# Designing a minibinder against a Xanthomonadaceae copper(I)-binding protein

The site on this copper(I)-binding protein from Xanthomonadaceae poses a mixed chemical problem. Its strands and loops place methionines, valines and prolines beside arginines and acidic residues, so a binder has to cover greasy surface while accommodating nearby charges and exposed backbone. All structures here are computed, and each effect on binding is a judgement from a predicted interface, not a measurement.

Target: MKLPLASLLALLLAACQPTPQGAAGDGGHASGISVASPWLRETPPGAPVVGGFLTLQNPSSGDDRLLAVESALAQRIEIHAMRDEGGVARMRELADGLPLPGGATVELQPGGHHLMFIQPQRPLQAGEHVEATLVFERAGRVPVTFEVRPLSASGASPHH

Starting binder, 80 residues: DYDDELKEYTVTLTVIDKDGNEETGTITVTVKKNSSSPVVDYIIINGVQVIVEVTEEDGEPKVLVEAFLSEDIELRRTVQ

In silico complex, binder last:
């Protein structure tokens, strides 16, 4: 009866229009940056900082940079680099932001680079969600929601 | 039995500040043999919160550390 199934199929072929963005339900919405698995570690009582983790993918050919993270949870959120060389881990703030080379995937994970939410305004319990904004040099402001995971969850078994 | 799958490791952690001052702490963790599910614990060394994640595979411990301080530090670790 209805011609729409055949027309819908043909319309899908003729509509090589880039409208699949409307079906992209990821944890964060990047203007050219893909954000995956944003999570925060549940805090021990009295902890002065909360560790934050996520994966960033820059699918464009141009370089970008994560300049800042903003959230009502903490007035100061730092991006930290960690390198482990010869059994010595060196940790420092990336005051100029985190580089995102064109085509690269950059992981912030336990034992590696990470976010530090300094002096959070409240303790976090597993299962909570925390709103934040990632500020990129080129992609601009991207809202994300961090999931709070249990302290005992390294959670990130295989990253591969 | 459950106990037959456990092994105890001692992790020694040394925090070195930018001036070269060193502070050392020790934490003991018990992990399940050949498990990718790490044991996560923490220790405070001279005011620095250090989270320690330990797994074990084929008698070899794998130790990841996270130190939370807003200044540059070095963290050395050994495990036994």
């Amino acid at each position: 009866m209805k011609l729409p199934l055949a027309s819908l199929l043909a319309l899908l072929l003729a509509a090589c229009q880039p409208t699949p963005q409307g079906a992209a339900g990821d944890g964060g919405h990047a203007s050219g940056i893909s954000v995956a698995s944003p999570w925060l570690r549940e805090t021990p009582p009295g902890a002065p900082v909360v560790g934050g983790f996520l994966t960033l993918q820059n699918p464009s050919s141009g370089d970008d940079r994560l300049l800042a993270v903003e959230s009502a949870l903490a007035q100061r959120i730092e991006i930290h680099a960690m390198r482990d060389e010869g059994g010595v881990a060196r940790m420092r703030e990336l005051a100029d932001g985190l580089p995102l080379p064109g085509g690269a995937t950059v992981e912030l994970q336990p034992g590696g680079h990470h976010l530090m939410f300094i002096q959070p305004q409240r303790p976090l319990q597993a299962g909570e969600h925390v709103e934040a904004t990632l500020v990129f040099e080129r992609a601009g402001r991207v809202p994300v929601t961090f999931e709070v995971r249990p302290l005992s969850a390294s959670g990130a078994s295989p990253h591969h | 039995d459950y106990d037959d799958e456990l092994k105890e490791y001692t992790v020694t952690l040394t925090v070195i500040d930018k001036d070269g001052n060193e502070e050392t702490g020790t934490i003991t963790v018990t992990v399940k043999k050949n498990s990718s599910s790490p044991v996560v614990d923490y220790i405070i060394i001279n005011g620095v919160q250090v989270i320690v994640e330990v797994t074990e595979e084929d008698g070899e411990p794998k130790v990841l550390v996270e130190a939370f301080l807003s200044e540059d530090i070095e963290l050395r670790r050994t495990v036994q």

At the start, the binder's sixth strand pairs with the target backbone at Ala89 and Met91. Binder Phe68 lies against target Val49, Gly51 and Met116, while binder Glu53 and Glu66 form salt bridges with target Arg41. Each mutant alters the binder and is compared with the incumbent, the best design so far.

## Mutant 1

After Ile73 to Val and Arg77 to Tyr, the predicted interface is plausibly more stable. In the sixth strand, Arg77 gives up a salt bridge to target Asp84, but Tyr77 hydrogen-bonds to that residue, rests against it and Gly87, and pairs backbones with Gly87. Val73 loses the isoleucine's backbone bond and packing with target Met91. The added pairing may outweigh that loss, though neither mutation is tested alone. This becomes the incumbent.

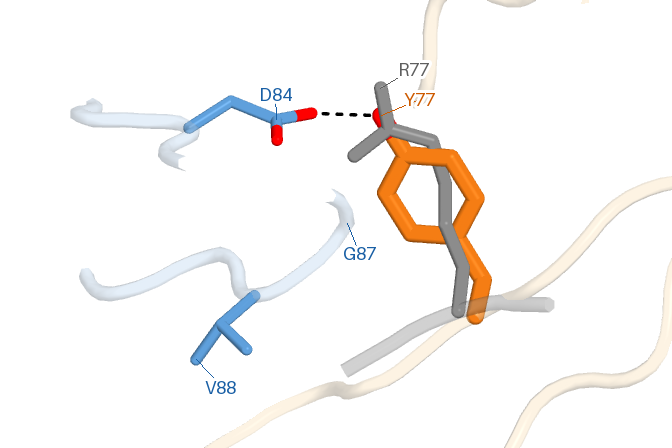
Arg77 to Tyr near Asp84, Gly87 and Val88, with the old side chain gray, the new one orange and target residues blue. In every panel, a dashed line is a polar contact in that particular model; the description keeps to bonds found in a majority of the models.

## Mutant 2

If Val40 to Ile and Tyr77 to Ser are made, the binder is predicted to bind far worse. No reliable pose emerges. In the incumbent, third-strand Val40 touches target Ser152. Serine keeps a hydroxyl but lacks tyrosine's reach and ring, so it may fail to hold the target's Asp84 and Gly87.

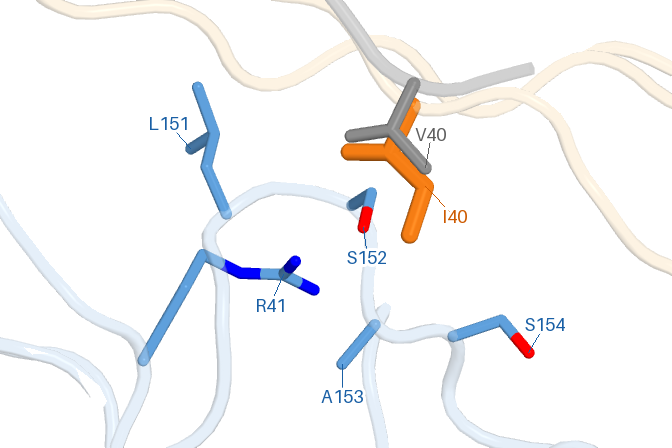
Val40 to Ile, overlaid on the incumbent's pose, near target Arg41, Leu151 and Ser152.

## Mutant 3

Val40 to Pro with Glu71 to Pro is a predicted loss for binding. Pro40 trades target Ser152 for Leu151. In the loop before the sixth strand, Pro71 loses the glutamate's contact with target Arg92 and its hydrogen bond to the Glu93 backbone. Binder Phe68 also slips from target Gly51 and His114 toward Ile118, suggesting that the disturbance spreads.

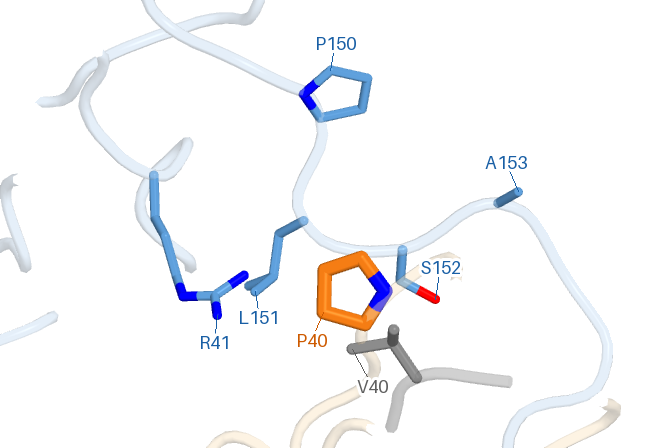
Val40 to Pro near target Arg41, Leu151 and Ser152.

## Mutant 4

Ser37 to Gly with Pro61 to Ile appears detrimental to predicted binding. Neither the loop position 37 nor the fifth-strand position 61 holds a steady target contact, before or after. Binder Val40 even gains target Leu151, so the contacts do not explain the result.

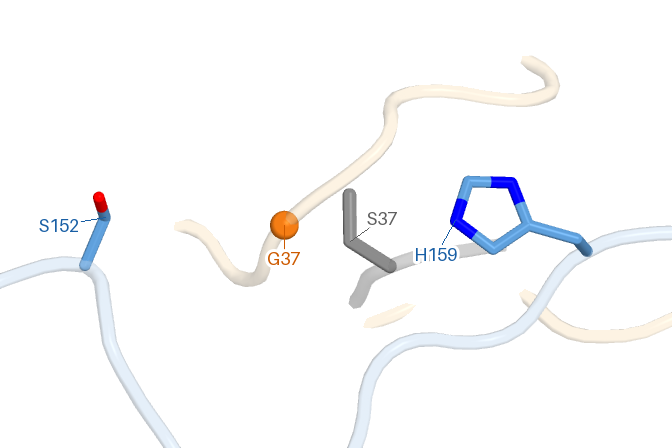
Ser37 to Gly, with target Ser152 and His159.

## Mutant 5

With Ser36 to Asn and Ala67 to Arg, the binder is expected to bind far less tightly, and its placement becomes uncertain. Loop residue Ser36 has no steady contact to lose. Fifth-strand Ala67 just grazes target Met82, Met91 and His114, a largely nonpolar spot that may not accommodate a long, charged side chain.

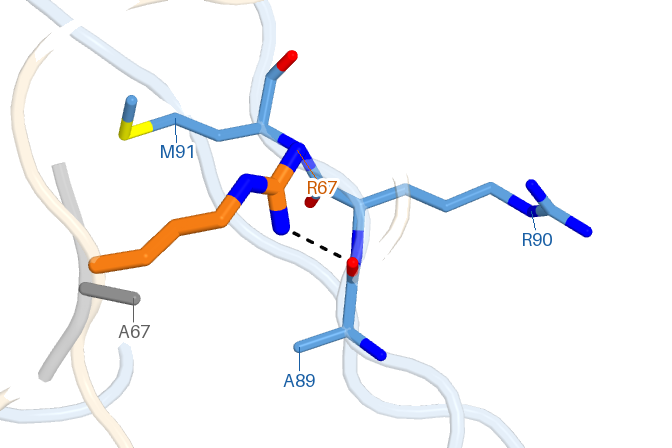
Ala67 to Arg near target Ala89, Arg90 and Met91.

## Mutant 6

After Val40 to Pro and Tyr77 to Ile, the modelled interface is plausibly far less stable, with no dependable pose. Mutant 3 still docks with Pro40, which casts suspicion on position 77. Isoleucine is hydrophobic, but its side chain cannot hydrogen-bond to target Asp84.

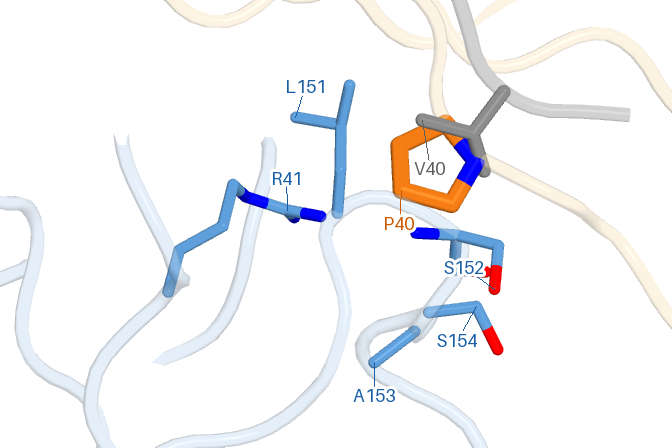
Val40 to Pro, overlaid on the incumbent's pose, near target Arg41, Leu151 and Ser152.

## Mutant 7

If Ile51 to Arg and Leu75 to Glu are made, predicted binding is far worse, and the pose is unresolved. Fourth-strand Ile51 leans on target Arg41, so arginine would bring like charges together. Leu75 pairs backbones with target Ala89 and covers its methyl group, a poor neighbour for a carboxylate. Either mismatch could be responsible.

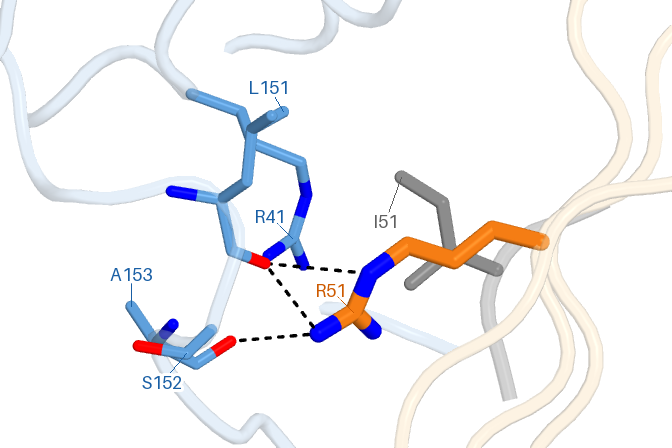
Ile51 to Arg near target Arg41, Leu151 and Ser152.

## Mutant 8

Ala67 to Ser with Glu71 to Trp is a computed loss for binding. Ser67 makes closer contact with target Met91, but Trp71 only brushes target His80 and Met91, giving up Arg92 and the Glu93 backbone bond. The large ring seems to find little to replace the glutamate's interactions.

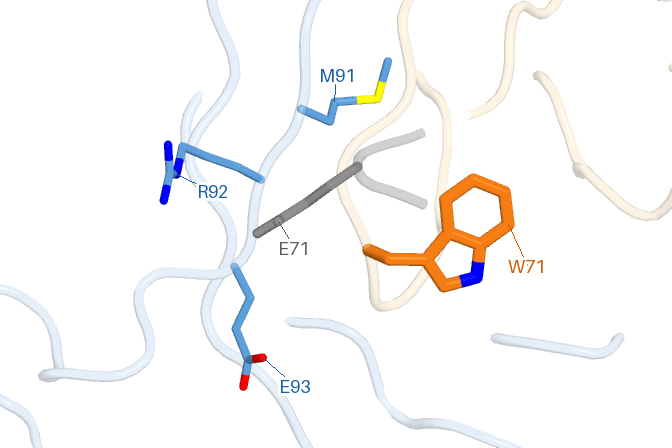
Glu71 to Trp near target Met91, Arg92 and Glu93.

## Mutant 9

Ala67 to Arg with Leu75 to Met appears strongly detrimental to predicted binding. Again the binder has no trustworthy placement. Methionine preserves hydrophobic character beside target Ala89, so Arg67, shared with mutant 5, is the likelier cause. Serine at 67 allows docking, consistent with limited room near target Met91.

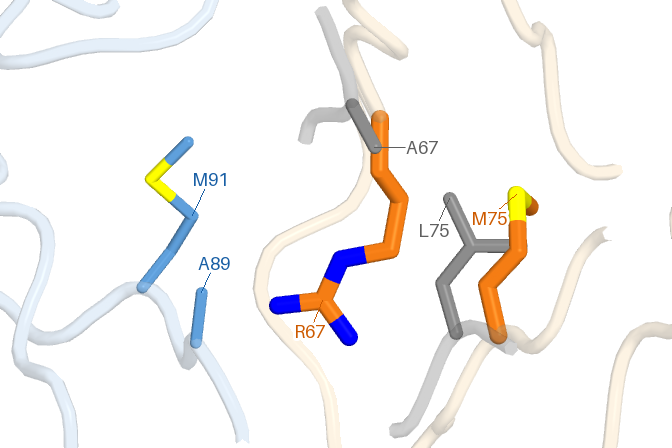
Leu75 to Met and Ala67 to Arg near target Ala89 and Met91.

## Mutant 10

With Leu64 to Tyr and Glu71 to Ser, the modelled binder appears to bind less tightly. Fifth-strand Leu64 skims target Pro110, whereas Tyr64 settles against Gly111. Ser71 loses target Arg92 and Glu93. Like proline and tryptophan, serine removes the acid here, which may be the common cost in this pose.

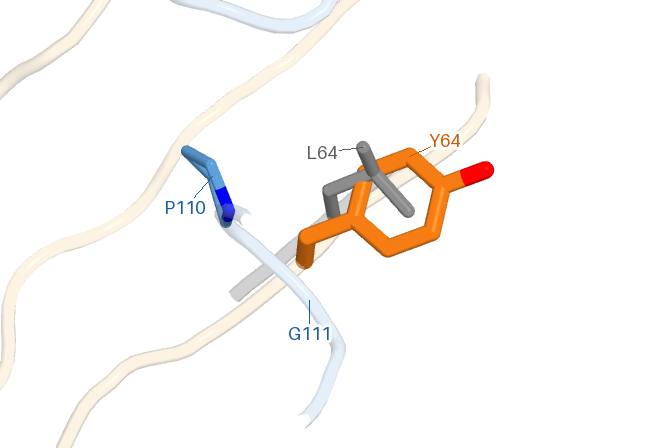
Leu64 to Tyr near target Pro110 and Gly111.

## Mutant 11

After Glu66 to Tyr and Leu69 to Ile, the predicted interface is plausibly far less stable. No convincing pose remains. Fifth-strand Glu66 had a salt bridge to target Arg41 and contact with Phe53, and neutral tyrosine cannot supply that charge pair. Branching at loop position 69 may also disturb the leucine's fit against target Arg90 and Met91.

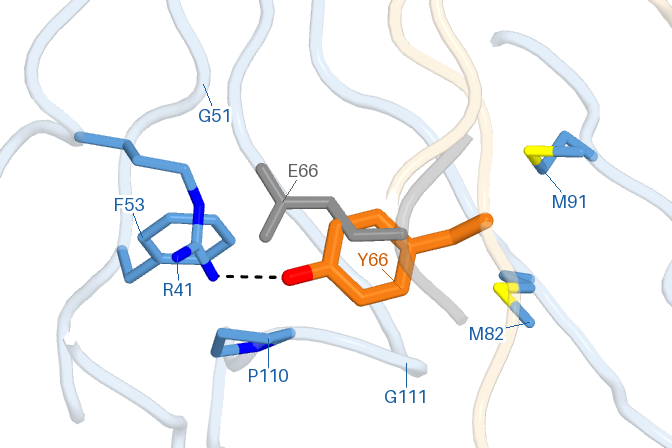
Glu66 to Tyr near target Arg41, Phe53 and Pro110.

## Mutant 12

If Leu69 to Lys and Asp72 to Pro are made, the binder is predicted to bind far better. Lys69 leaves the leucine's seat on target Arg90 and Met91, only grazing His80, Met91 and Met116. Pro72 meets target Arg92, where aspartate had no steady contact and binder Glu71 now lets go.

The pose shifts. Binder Gln49 hydrogen-bonds to the target Val49 backbone, the binder Ala67 backbone bonds to target His114, and binder Val40 gains target Leu151, while binder Pro38 and Tyr42 lose contacts. Proline may stiffen the loop in a useful shape, but the credit belongs to the pair. This is the new incumbent.

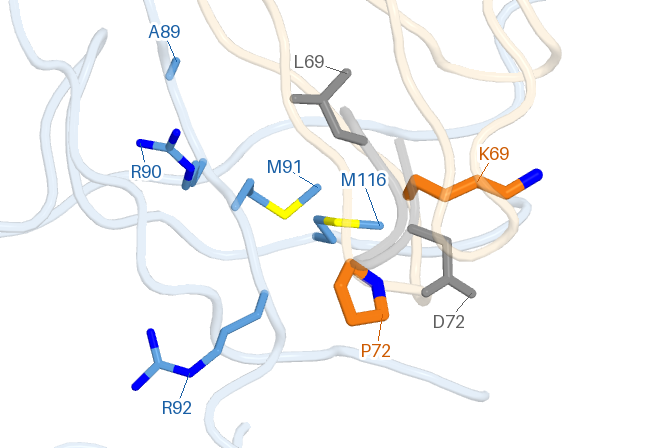
Leu69 to Lys and Asp72 to Pro near target Met91, Arg92 and Met116.

## Mutant 13

Val40 to Gln with Ile51 to Gln is a large predicted loss for binding. Gln40 hydrogen-bonds to target Arg41 and keeps Leu151 but loses Ser152, while Gln51 largely withdraws from Arg41. Binder Ala67 also loses its bond to target His114. A new hydrogen bond apparently cannot replace compact nonpolar packing here.

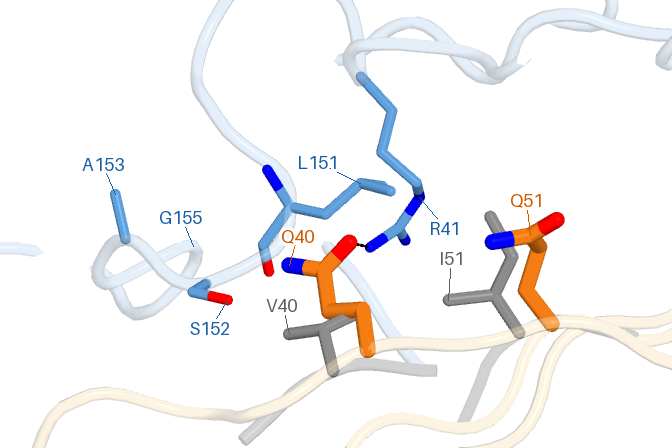
Val40 to Gln and Ile51 to Gln near target Arg41, Leu151 and Ser152.

## Mutant 14

Val40 to Tyr with Glu74 to Gln appears strongly detrimental in the prediction. Tyr40 reaches target Arg41 and retains Leu151 at the expense of Ser152. Sixth-strand Gln74 still lies against target Val88 and Arg90, but the salt bridge to Arg90 becomes a hydrogen bond. Both added bulk and lost charge may contribute.

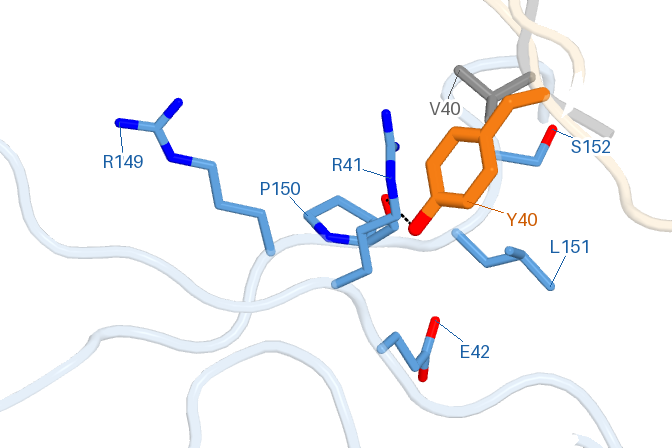
Val40 to Tyr near target Arg41, Leu151 and Ser152.

## Mutant 15

With Tyr42 to Ile and Leu64 to Ile, the binder is expected to bind more tightly. Third-strand Ile42 keeps target Pro44 and adds Leu151, and Ile64 turns a glancing contact with target Pro110 into firm packing. Binder Gln49 gains target Pro48, although binder Ala67 loses its bond to target His114. Isoleucine suits strands and probably fits these nonpolar loop residues well. The pair joins the incumbent.

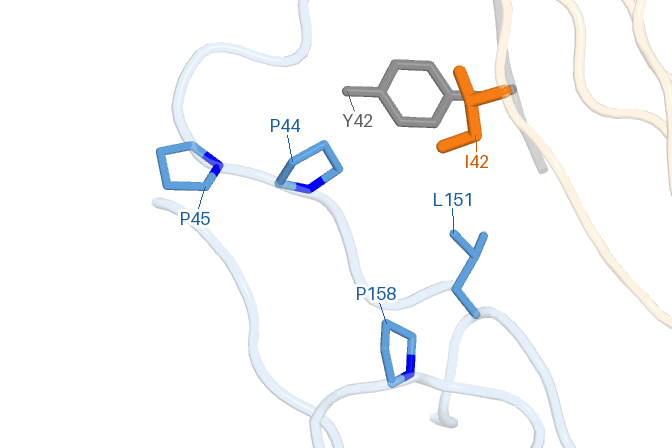
Tyr42 to Ile near target Pro44, Pro45 and Leu151.

## Mutant 16

After Glu66 to Gly and Phe68 to Met, the computed interface is plausibly far less stable. Gly66 loses the salt bridge to target Arg41 and contact with Pro110. Further along the fifth strand, Met68 keeps target Val49 and Met116 but loses Gly51 and His114. A flexible chain probably covers this patch less fully than a flat ring.

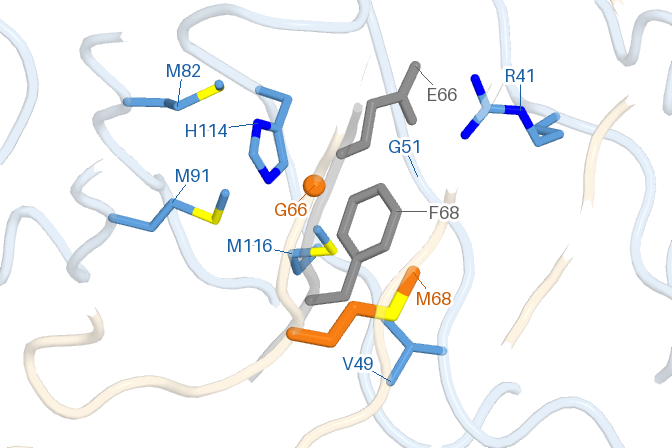
Phe68 to Met and Glu66 to Gly near target Arg41, Val49, Gly51, His114 and Met116.

## Mutant 17

If Gln49 to Asp and Phe68 to Gly are made, the binder is predicted to bind far worse. The shorter Asp49, in the fourth strand, retains target Pro48 but loses both packing and the backbone bond with target Val49. Gly68 keeps only faint contact with target Val49 and Met116, presumably leaving the hydrophobic patch uncovered.

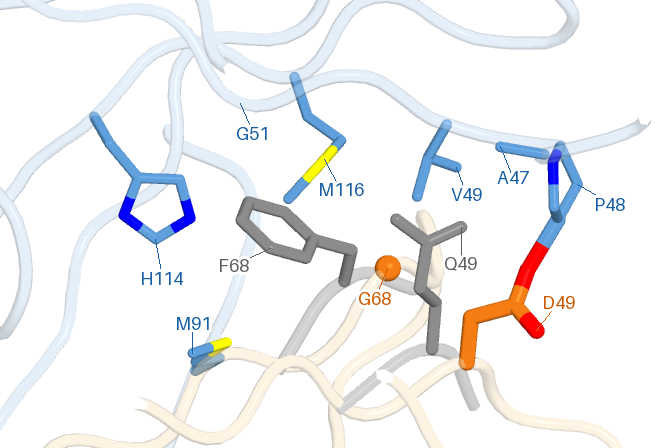
Phe68 to Gly and Gln49 to Asp near target Pro48, Val49 and Met116.

## Mutant 18

Leu75 to Phe with Tyr77 to Gln is a predicted loss for binding. Phe75 preserves the backbone bond to target Ala89 and adds packing there. Gln77 loses target Asp84 and the Gly87 backbone bond, barely reaching Gly87. Since glutamine can also hydrogen-bond, tyrosine's shape probably matters alongside its hydroxyl.

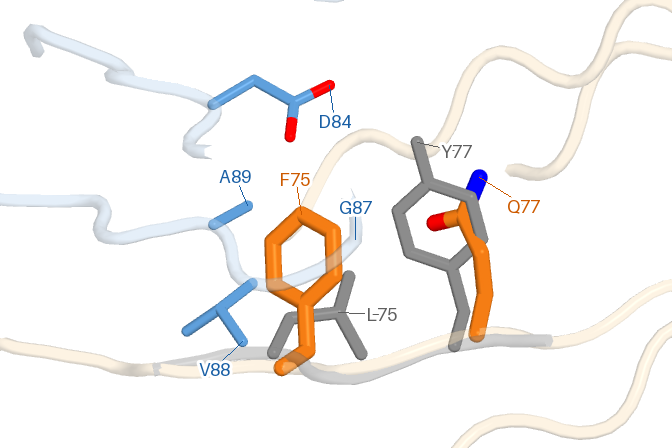
Leu75 to Phe and Tyr77 to Gln near target Asp84, Gly87 and Ala89.

## Mutant 19

Pro38 to Val with Lys69 to Ile appears strongly detrimental to modelled binding. Both loop positions touch the target only lightly before and after, 38 near Ser152 and 69 near His80 and Met116. Elsewhere, binder Val40 loses target Ser152, binder Gln49 its bond to target Val49, and binder Pro72 its contact with target Arg92. Altered loop shape may be the cause.

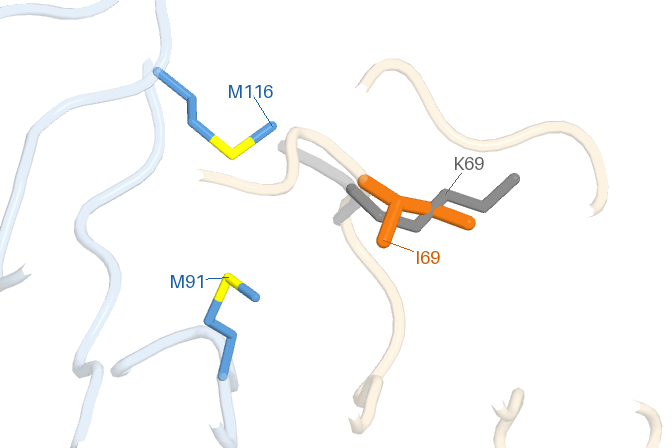
Lys69 to Ile near target Met91 and Met116.

## What this target wants from a binder

The best design is mutant 15, with a confidently modelled interface and far better predicted binding than the start. It carries Tyr42 to Ile, Leu64 to Ile, Leu69 to Lys, Asp72 to Pro, Ile73 to Val and Arg77 to Tyr.

Final binder: DYDDELKEYTVTLTVIDKDGNEETGTITVTVKKNSSSPVVDIIIINGVQVIVEVTEEDGEPKVIVEAFKSEPVELRYTVQ

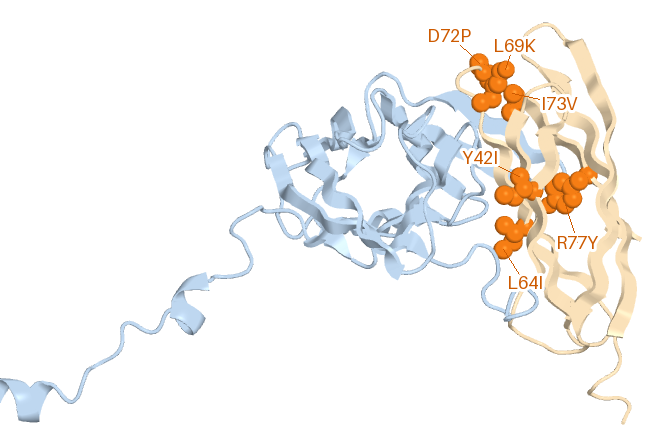
The final complex, with the target pale blue, the binder pale orange and side chains that differ from the start as orange spheres.

Because mutations come in pairs, individual preferences are inferred. The predictions favor a sixth strand paired along the target backbone: Val73 with Met91, a bond present again in the final model, Leu75 with Ala89, and Tyr77 with Gly87, where the tyrosine also hydrogen-bonds to Asp84. Lys69 and Pro72 together suit the preceding loop.

They also favor aromatic Phe68 over target Val49, Gly51, His114 and Met116, with a small residue at binder position 67. Compact hydrophobic side chains suit binder positions 40, 42, 51 and 64, against target Leu151, Pro44, Arg41 and Pro110 respectively. Binder Glu53 and Glu66 answer target Arg41, binder Glu74 answers target Arg90, and binder Gln49 reaches the target Val49 backbone.

In the binder, the predictions argue against arginine at 51 or 67, isoleucine at 69, neutral replacements for Glu66 or Glu74, and giving up Val40 or the rings at 68 and 77.